# Refining a minibinder against a Smithella STAS/SEC14 domain protein

A phenylalanine near the N-terminus of the STAS/SEC14 domain-containing protein from Smithella sp. SDB marks one end of the site studied here. From it, a strand runs into a short loop, with a helix alongside. Our binder is a 68-residue miniprotein. All structures are computed, and every effect on binding is a judgement drawn from how a structure prediction model rates the interface, with nothing measured.

Target sequence: MDFLIKARLNSKVVIASVDGEWNKATFLLMRKKVINLLKNINARHLLLDVRHLKGKVSTMDFLKIAASGAFEVKLAAVYSENTNIEETVKFSRAEALNRGRLVKVFNDVAEAKEWLNFPELEYE

Starting binder: NKEKEKVIENEEDLRRLAQRIAKNGNFELVITPDGQMYFRDADGKEVYVKLTPEQLDLLLKLIREIIQ

Predicted structure:
């Protein structure tokens, strides 16, 4: 699994994208770097692009990751209908809402950008 | 032709890089798992900078100090 983290210093949105086979350790490393970057630039918005993530994702592992995320961050997750993680992402959304976090899942990048209030974000 | 990898040889190089990134608000900071960093300027040019994890942590701290 590989990842890429992007941030614009003047927009306060962090973008994290992943591709390749699911790897829990690499995903946790990415999350640590994302949280650190969000704090360092005082950002409250995260676009998580998992459209190219492959493999079977344990629901219990995904829930632990979602539960340990930043609670004051608005998170838009974008997935592909062709991935094996669709049901896991939907389940994690319900759990995040029950904990009072703002988390929403999309299959369209433009909808995710609109929900974050950044429709002009240069990411596709 | 589009970009060259820049080498960070000392702490002063990191400070210069942090100042460049902080002074131009239109730069996009990109971070990879192996610590590669690059930014795009107003002319659309990108520069790859390969850093160790320790160098990346220091760079982020320097940027934060400048933009505060």
């Amino acid at each position: 699994m590989d990842f890429l983290i992007k941030a614009r210093l003047n927009s306060k949105v962090v973008i994290a994208s992943v591709d390749g086979e699911w790897n829990k350790a690499t995903f946790l490393l990415m999350r640590k770097k994302v949280i650190n970057l969000l704090k360092n630039i005082n950002a409250r918005h995260l676009l998580l692009d998992v459209r190219h993530l492959k493999g079977k994702v344990s629901t219990m592992d995904f829930l632990k990751i979602a539960a340990s995320g930043a609670f004051e961050v608005k998170l838009a997750a974008v997935y592909s209908e062709n991935t094996n993680i669709e049901e896991t992402v939907k389940f994690s959304r319900a759990e995040a809402l029950n904990r009072g976090r703002l988390v929403k899942v999309f299959n369209d990048v433009a909808e995710a950008k609109e929900w974050l209030n950044f429709p002009e974000l240069e990411y596709e | 032709n589009k970009e060259k990898e820049k080498v960070i040889e000392n702490e002063e190089d990191l400070r210069r890089l942090a100042q460049r990134i902080a002074k131009n608000g239109n730069f996009e900071l990109v971070i990879t798992p192996d610590g590669q960093m690059y930014f795009r300027d107003a002319d659309g040019k990108e520069v790859y900078v390969k850093l160790t994890p320790e160098q990346l942590d220091l760079l982020l701290k320097l940027i934060r100090e400048i933009i505060q």

At the start, the binder's first strand pairs with the target's strand, L29 and I31 making backbone hydrogen bonds to target A7 and I5. Binder V30 and P33 rest on target L4 and F3, while R64, on the binder's second helix, lies against target N40. Each variant is made from the best design so far, the incumbent, and compared with it. Mutations always name binder residues.

## I21→W and I31→V

Together, I21→W and I31→V leave predicted affinity about the same. On the binder's first helix, I21 only grazes target L9, whereas tryptophan spreads over target A7, L9 and I41. In the strand, the shorter V31 keeps the backbone bond to target I5 but no longer packs against it. Gain and loss may cancel, or neither may matter much. The starting design remains the incumbent.

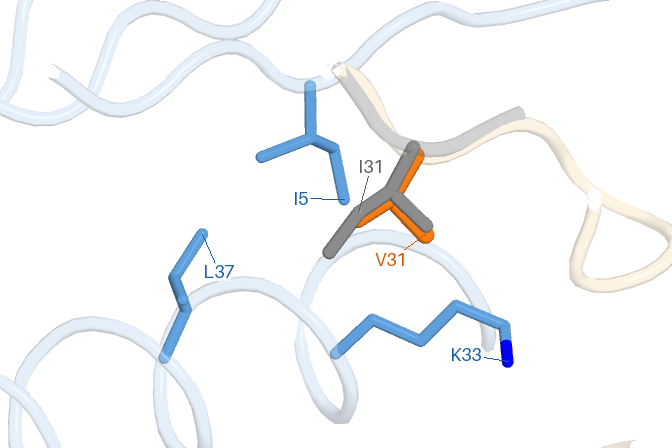
I31→V near target I5, K33 and L37, with the old side chain gray, the new one orange and target residues blue. Throughout, dashed lines are the polar contacts of just the one model drawn; some don't hold up in repeat predictions, and the text doesn't count them.

## I31→L

I31→L is predicted to be harmless, though no improvement. Leucine also keeps the backbone bond to target I5 and gives up the packing, while binder G25 and N26 gain hydrogen bonds to target N10. Position 31 seems to contribute mainly through its backbone. The mutation is not kept.

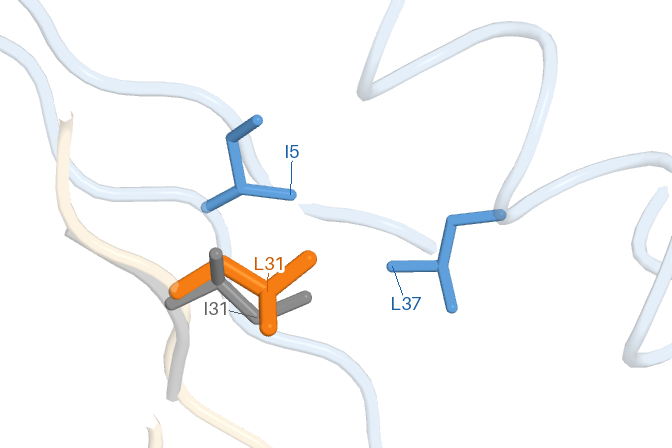
I31→L with target I5 and L37.

## T32→Y and K61→R

With T32→Y and K61→R, the design is a better predicted binder. The small strand residue T32 hardly reaches target F3 and L4, but tyrosine offers a broad ring that packs on L4. Position 61, on the second helix, has no stable target contact as lysine or arginine. The ring is the more visible explanation, although this pair cannot separate the two effects. Both mutations enter the incumbent.

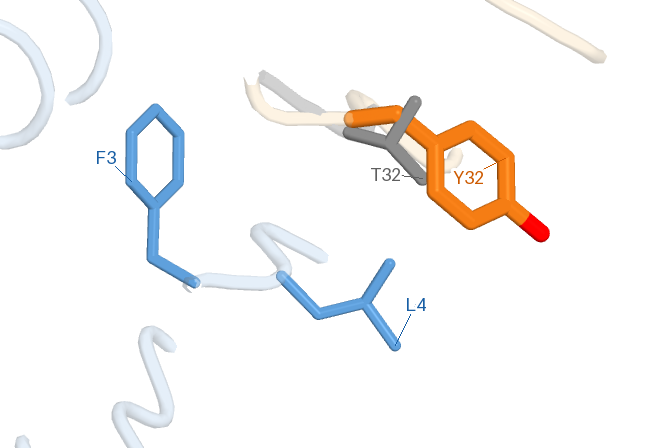
T32→Y with target F3 and L4.

## E28→Y and P33→I

The modelled interface deteriorates sharply with E28→Y and P33→I. These loop positions flank the binder's pairing strand: E28 lightly touches target K6, A7 and R8, and P33 sits on target F3. The variant cannot be placed on the target with confidence, so there are no new contacts to read. Either bulkier side chain might disturb the pairing, and both are discarded.

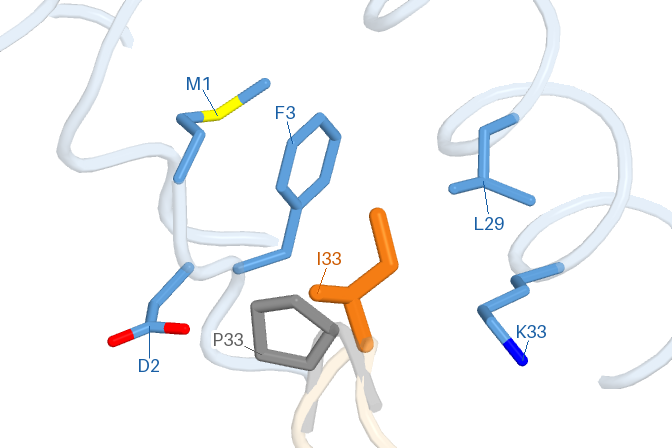
P33→I near target D2, F3, L29 and K33.

## G25→P

Predicted affinity increases with G25→P. In the incumbent, this loop glycine only brushes target R8 and N10. Proline packs on N10, and the backbone at this position now hydrogen bonds with that of target L9 and N10. Binder L60 and I63 also gain packing, on target N36 and L9 respectively. Replacing a very flexible residue may help the loop settle against the target. P25 is carried forward.

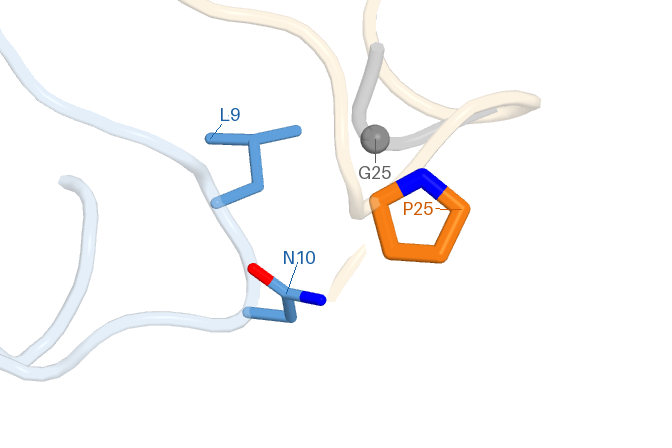
G25→P by target L9 and N10, with the old binder laid onto the new pose.

## I67→M

I67→M makes the design less likely to bind, by the model. Near the end of the second helix, isoleucine packs on target I41. Methionine lies on target L9 instead, and binder L60 loses its contact with target N36. The compact, branched side chain may seat this helix better than a long flexible one, so I67 stays.

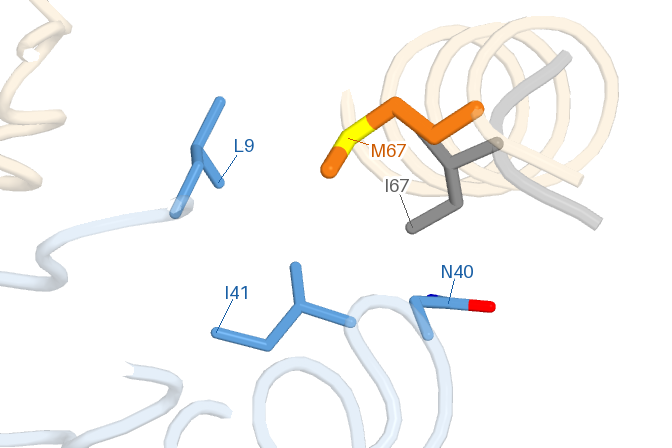
I67→M among target L9, N40 and I41.

## R64→K

Although it preserves the charge, R64→K is predicted to be very harmful. Arginine packs on target N40, despite the nearby positive charge of target K39, while lysine scarcely reaches N40. Binder P25 also loses its backbone bond to target L9, and binder L60 its packing on target N36. Arginine's broad, flat guanidinium group probably fits against the asparagine in a way that a slim amine cannot. R64 is retained.

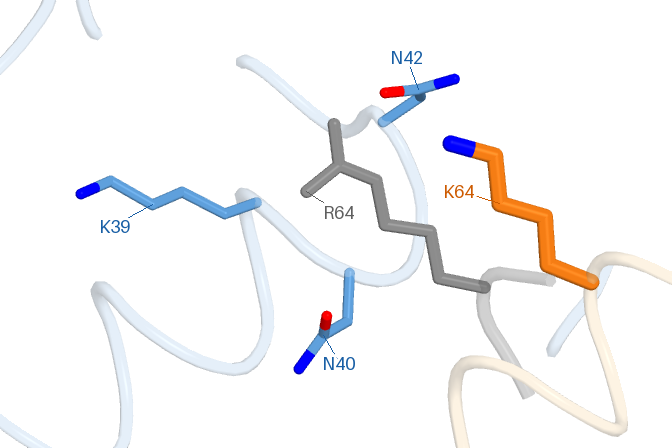
R64→K near target K39, N40 and N42.

## L60→Q

L60→Q gives a far poorer predicted binder. From the binder's second helix, leucine packs across target N36, L37 and N40, and with glutamine the model finds no reliable arrangement of the complex. A polar amide is likely a poor replacement for a hydrocarbon covering L37, even with asparagines on either side. The incumbent keeps L60.

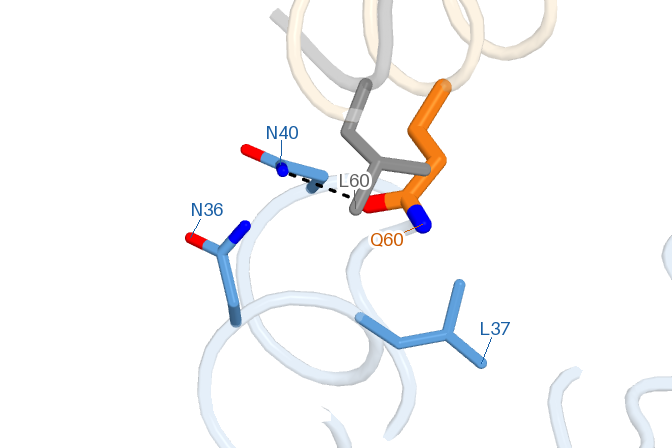
L60→Q facing target N36, L37 and N40.

## F27→T

The modelled interface improves with F27→T. Both residues make only glancing contact from the binder's loop to target A7, R8 and L9. Elsewhere, binder P25 stops packing on target N10, and binder L60 on target N36. The contacts do not explain the gain, but T27 joins the incumbent.

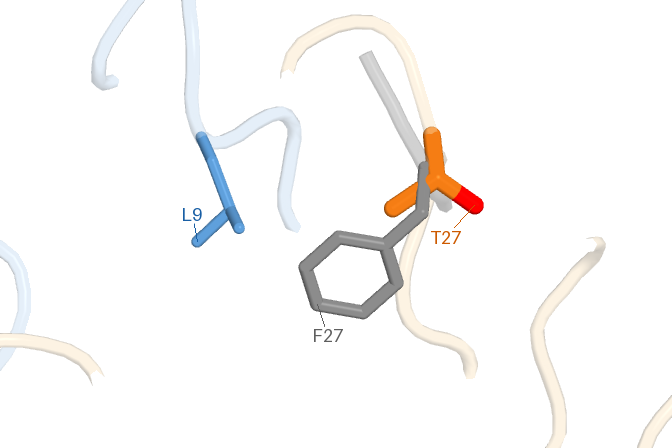
F27→T beside target L9.

## Y32→L

Predicted affinity decreases with Y32→L. Where tyrosine packs on target L4, leucine only skims target F3 and L4. Being hydrophobic is apparently not enough at this strand position, and the reach and flat face of a ring seem to count. Y32 stays.

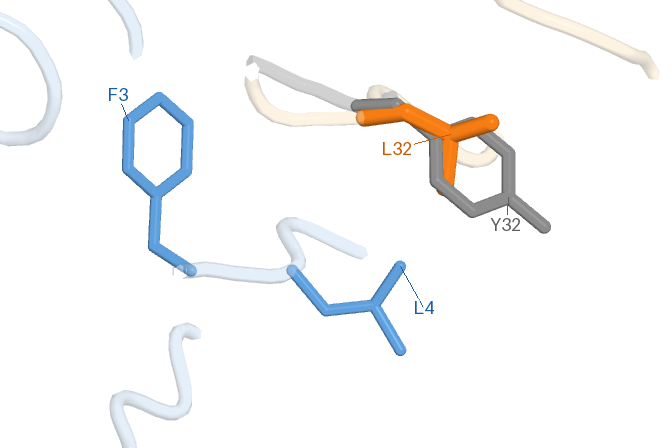
Y32→L with target F3 and L4.

## N26→W

N26→W has no clear effect on predicted binding. The loop asparagine hydrogen bonds to target N10, while the tryptophan variant has a backbone hydrogen bond to target R8 instead. That so different a residue is tolerated suggests there is room here, and the incumbent is unchanged.

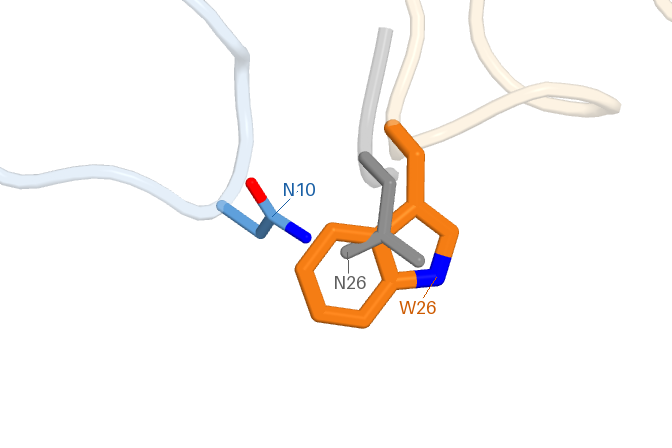
N26→W beside target N10.

## V30→R

With V30→R, the design is more likely to bind, by the model. In the pairing strand, valine packs on target L4 and K6. Arginine keeps the L4 contact but brings a positive charge close to K6, which would normally be unfavorable. Binder L60 also regains its packing on target N36. Arginine's long hydrocarbon stem can cover a leucine, yet the local contacts do not account well for the improvement. R30 is carried forward.

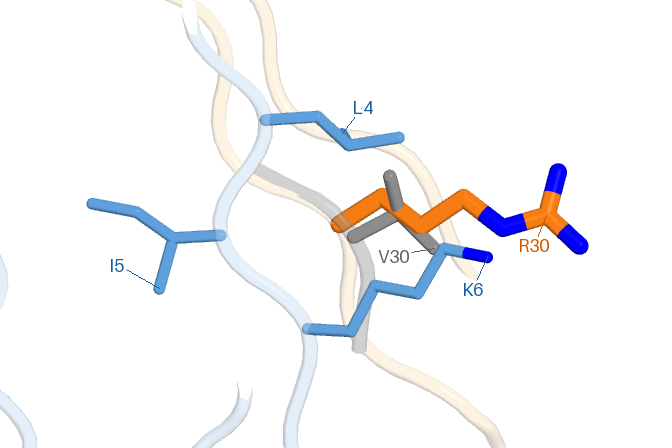
V30→R over target L4, I5 and K6.

## E28→I and P33→S

Combining E28→I with P33→S makes an equally good predicted binder. By now E28 packs on target K6 and R8 and forms a salt bridge with R8. Isoleucine keeps the packing and reaches target Y123, but cannot pair with a charge. At the strand's other end, proline simply rests on target F3, whereas serine packs on and hydrogen bonds with target D2 and F3, including a backbone pairing with F3. Binder R64 loses a hydrogen bond to target N40. Gains may offset losses, and neither mutation is adopted.

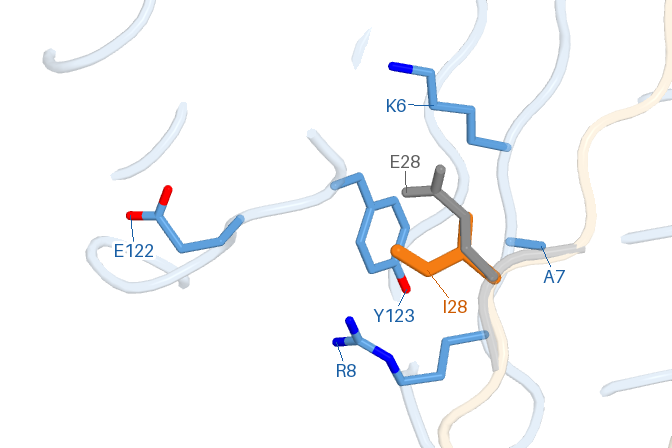
E28→I near target K6, R8 and Y123.

## N26→D and Y32→F

The modelled interface holds steady with N26→D and Y32→F. Aspartate preserves the hydrogen bonds to target R8 and N10, though not the packing on N10. Phenylalanine lies on target L4 as tyrosine does, which suggests that the ring matters more than its hydroxyl. The incumbent stands.

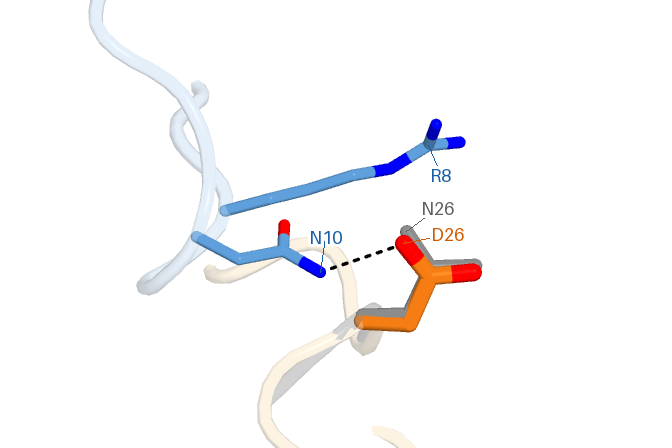
N26→D with target R8 and N10.

## E28→I

On its own, E28→I is predicted to be harmful. Isoleucine still packs on target K6 and R8, but the salt bridge is gone, along with the bonds from binder P25 to target L9 and from binder R64 to target N40. An acid appears to suit this basic stretch of the target. Since the same mutation was neutral alongside P33→S, the serine probably compensated there. E28 is retained.

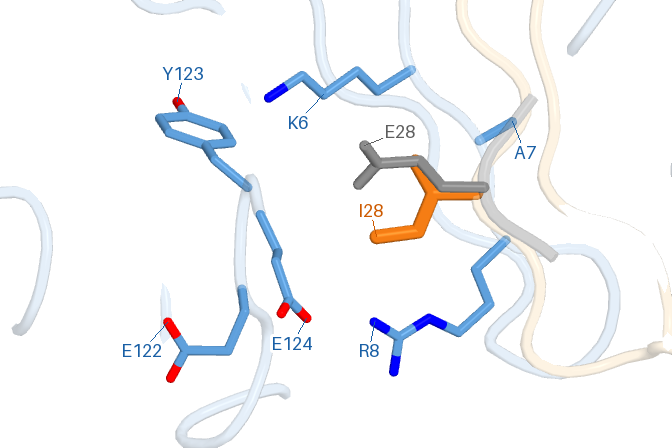
E28→I near target K6, R8 and the C-terminal E122, Y123 and E124.

## R30→H and Y32→L

R30→H with Y32→L yields a poorer predicted binder. Histidine packs on target L4 and K6 without arginine's charge conflict, and this time L32 does pack on L4. The binder's loop contacts shift: T27 and L29 engage target L9, while P25 and N26 lose backbone bonds to target L9 and R8. Y32→L was already unfavorable alone, so histidine cannot be assigned the blame. Neither is kept.

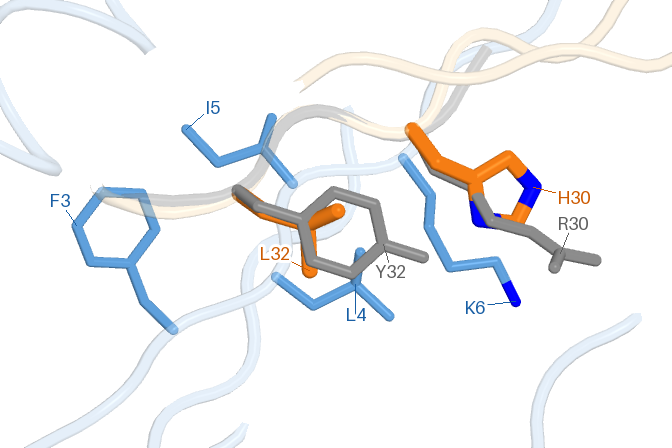
R30→H and Y32→L along target F3, L4, I5 and K6.

## P33→A

Predicted affinity is essentially unchanged by P33→A. Alanine still packs on target F3 and adds a backbone hydrogen bond to it, plausibly because it has the amide hydrogen that proline lacks. An extra bond does not guarantee a better outcome, and P33 stays.

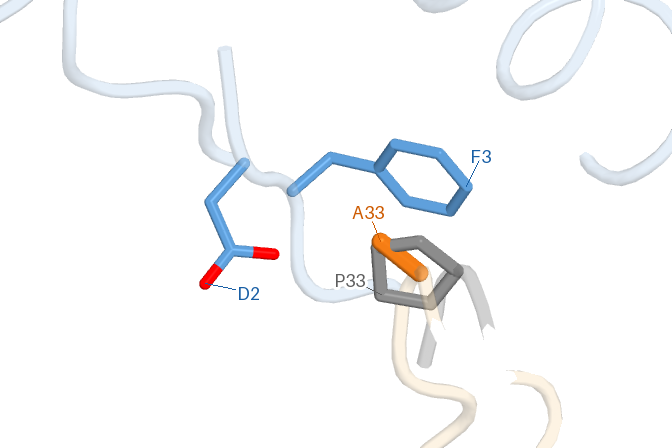
P33→A next to target D2 and F3.

## L60→A

The modelled interface deteriorates with L60→A. Alanine touches only target N40, giving up leucine's contacts with target N36 and L37. Binder I31 and R61 pick up packing on target L37 and N40 respectively, but several binder contacts with target R8 and L9 disappear. Taken with the glutamine variant, this suggests that position 60 needs both bulk and a nonpolar surface. L60 remains.

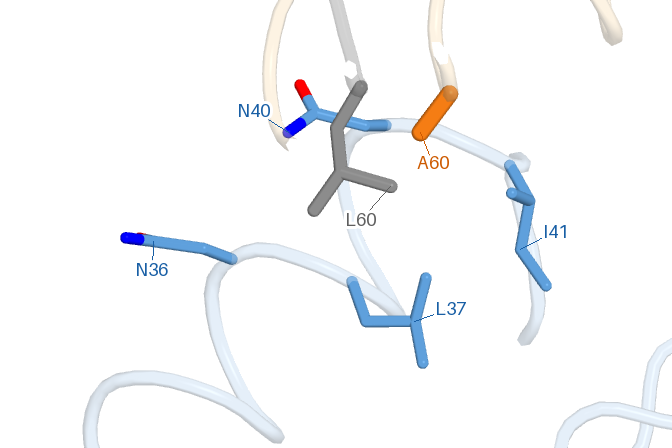
L60→A facing target N36, L37, N40 and I41.

## P25→R

P25→R is predicted to be neutral. Arginine keeps the backbone bonds to target L9 and N10 and adds packing on L9, while binder R64 loses its hydrogen bond to target N40. Proline's ring is therefore not essential, and the earlier gain may have come from replacing glycine. The incumbent keeps P25.

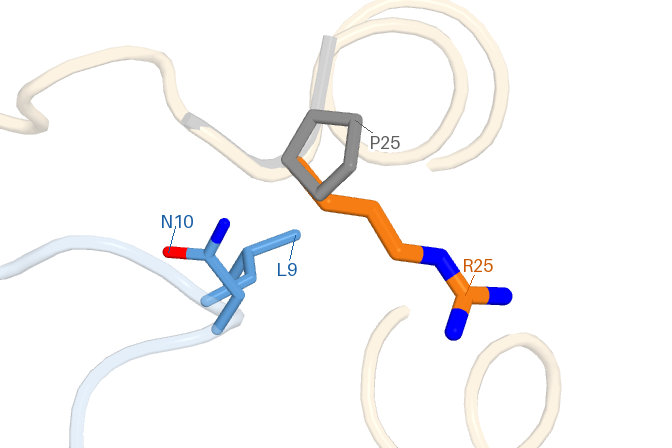
P25→R with target L9 and N10.

## The resulting design

The best design is the one reached with V30→R, which also carries G25→P, F27→T, T32→Y and K61→R. It is a far better predicted binder than the start, with a confidently modelled interface.

Final binder: NKEKEKVIENEEDLRRLAQRIAKNPNTELRIYPDGQMYFRDADGKEVYVKLTPEQLDLLLRLIREIIQ

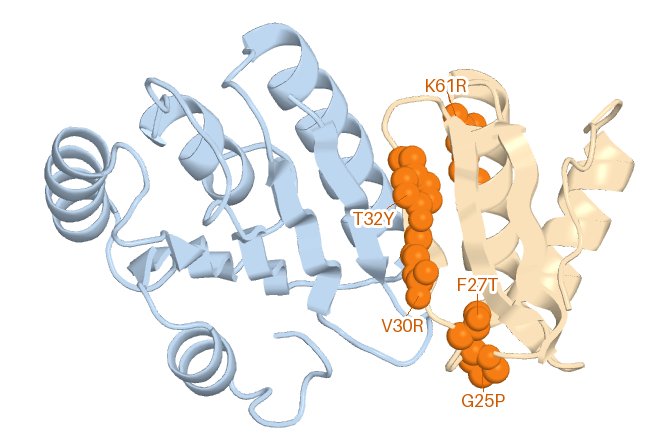
The final complex, with the target pale blue, the binder pale orange and side chains that differ from the start as orange spheres.

## What this target wants

The predictions favor a binder strand paired with the target's, through backbone bonds from positions 29 and 31 to target A7 and I5. They favor an aromatic ring at 32 over target L4, arginine over valine at 30, and glutamate at 28 opposite target R8. In the binder's loop, position 25 bonds to the backbone of target L9 and N10, with proline or arginine serving equally well. Threonine is preferred to phenylalanine at 27 for reasons that remain unclear, while 26 is permissive and 33 accepts proline or alanine.

On the binder's second helix, the predictions favor leucine at 60 across target N36, L37 and N40, arginine at 64 against N40, and isoleucine over methionine at 67. They most strongly disfavor glutamine at 60, lysine at 64, and tyrosine at 28 combined with isoleucine at 33. Alanine at 60, leucine at 32 and an uncompensated loss of the acid at 28 are also predicted to weaken binding.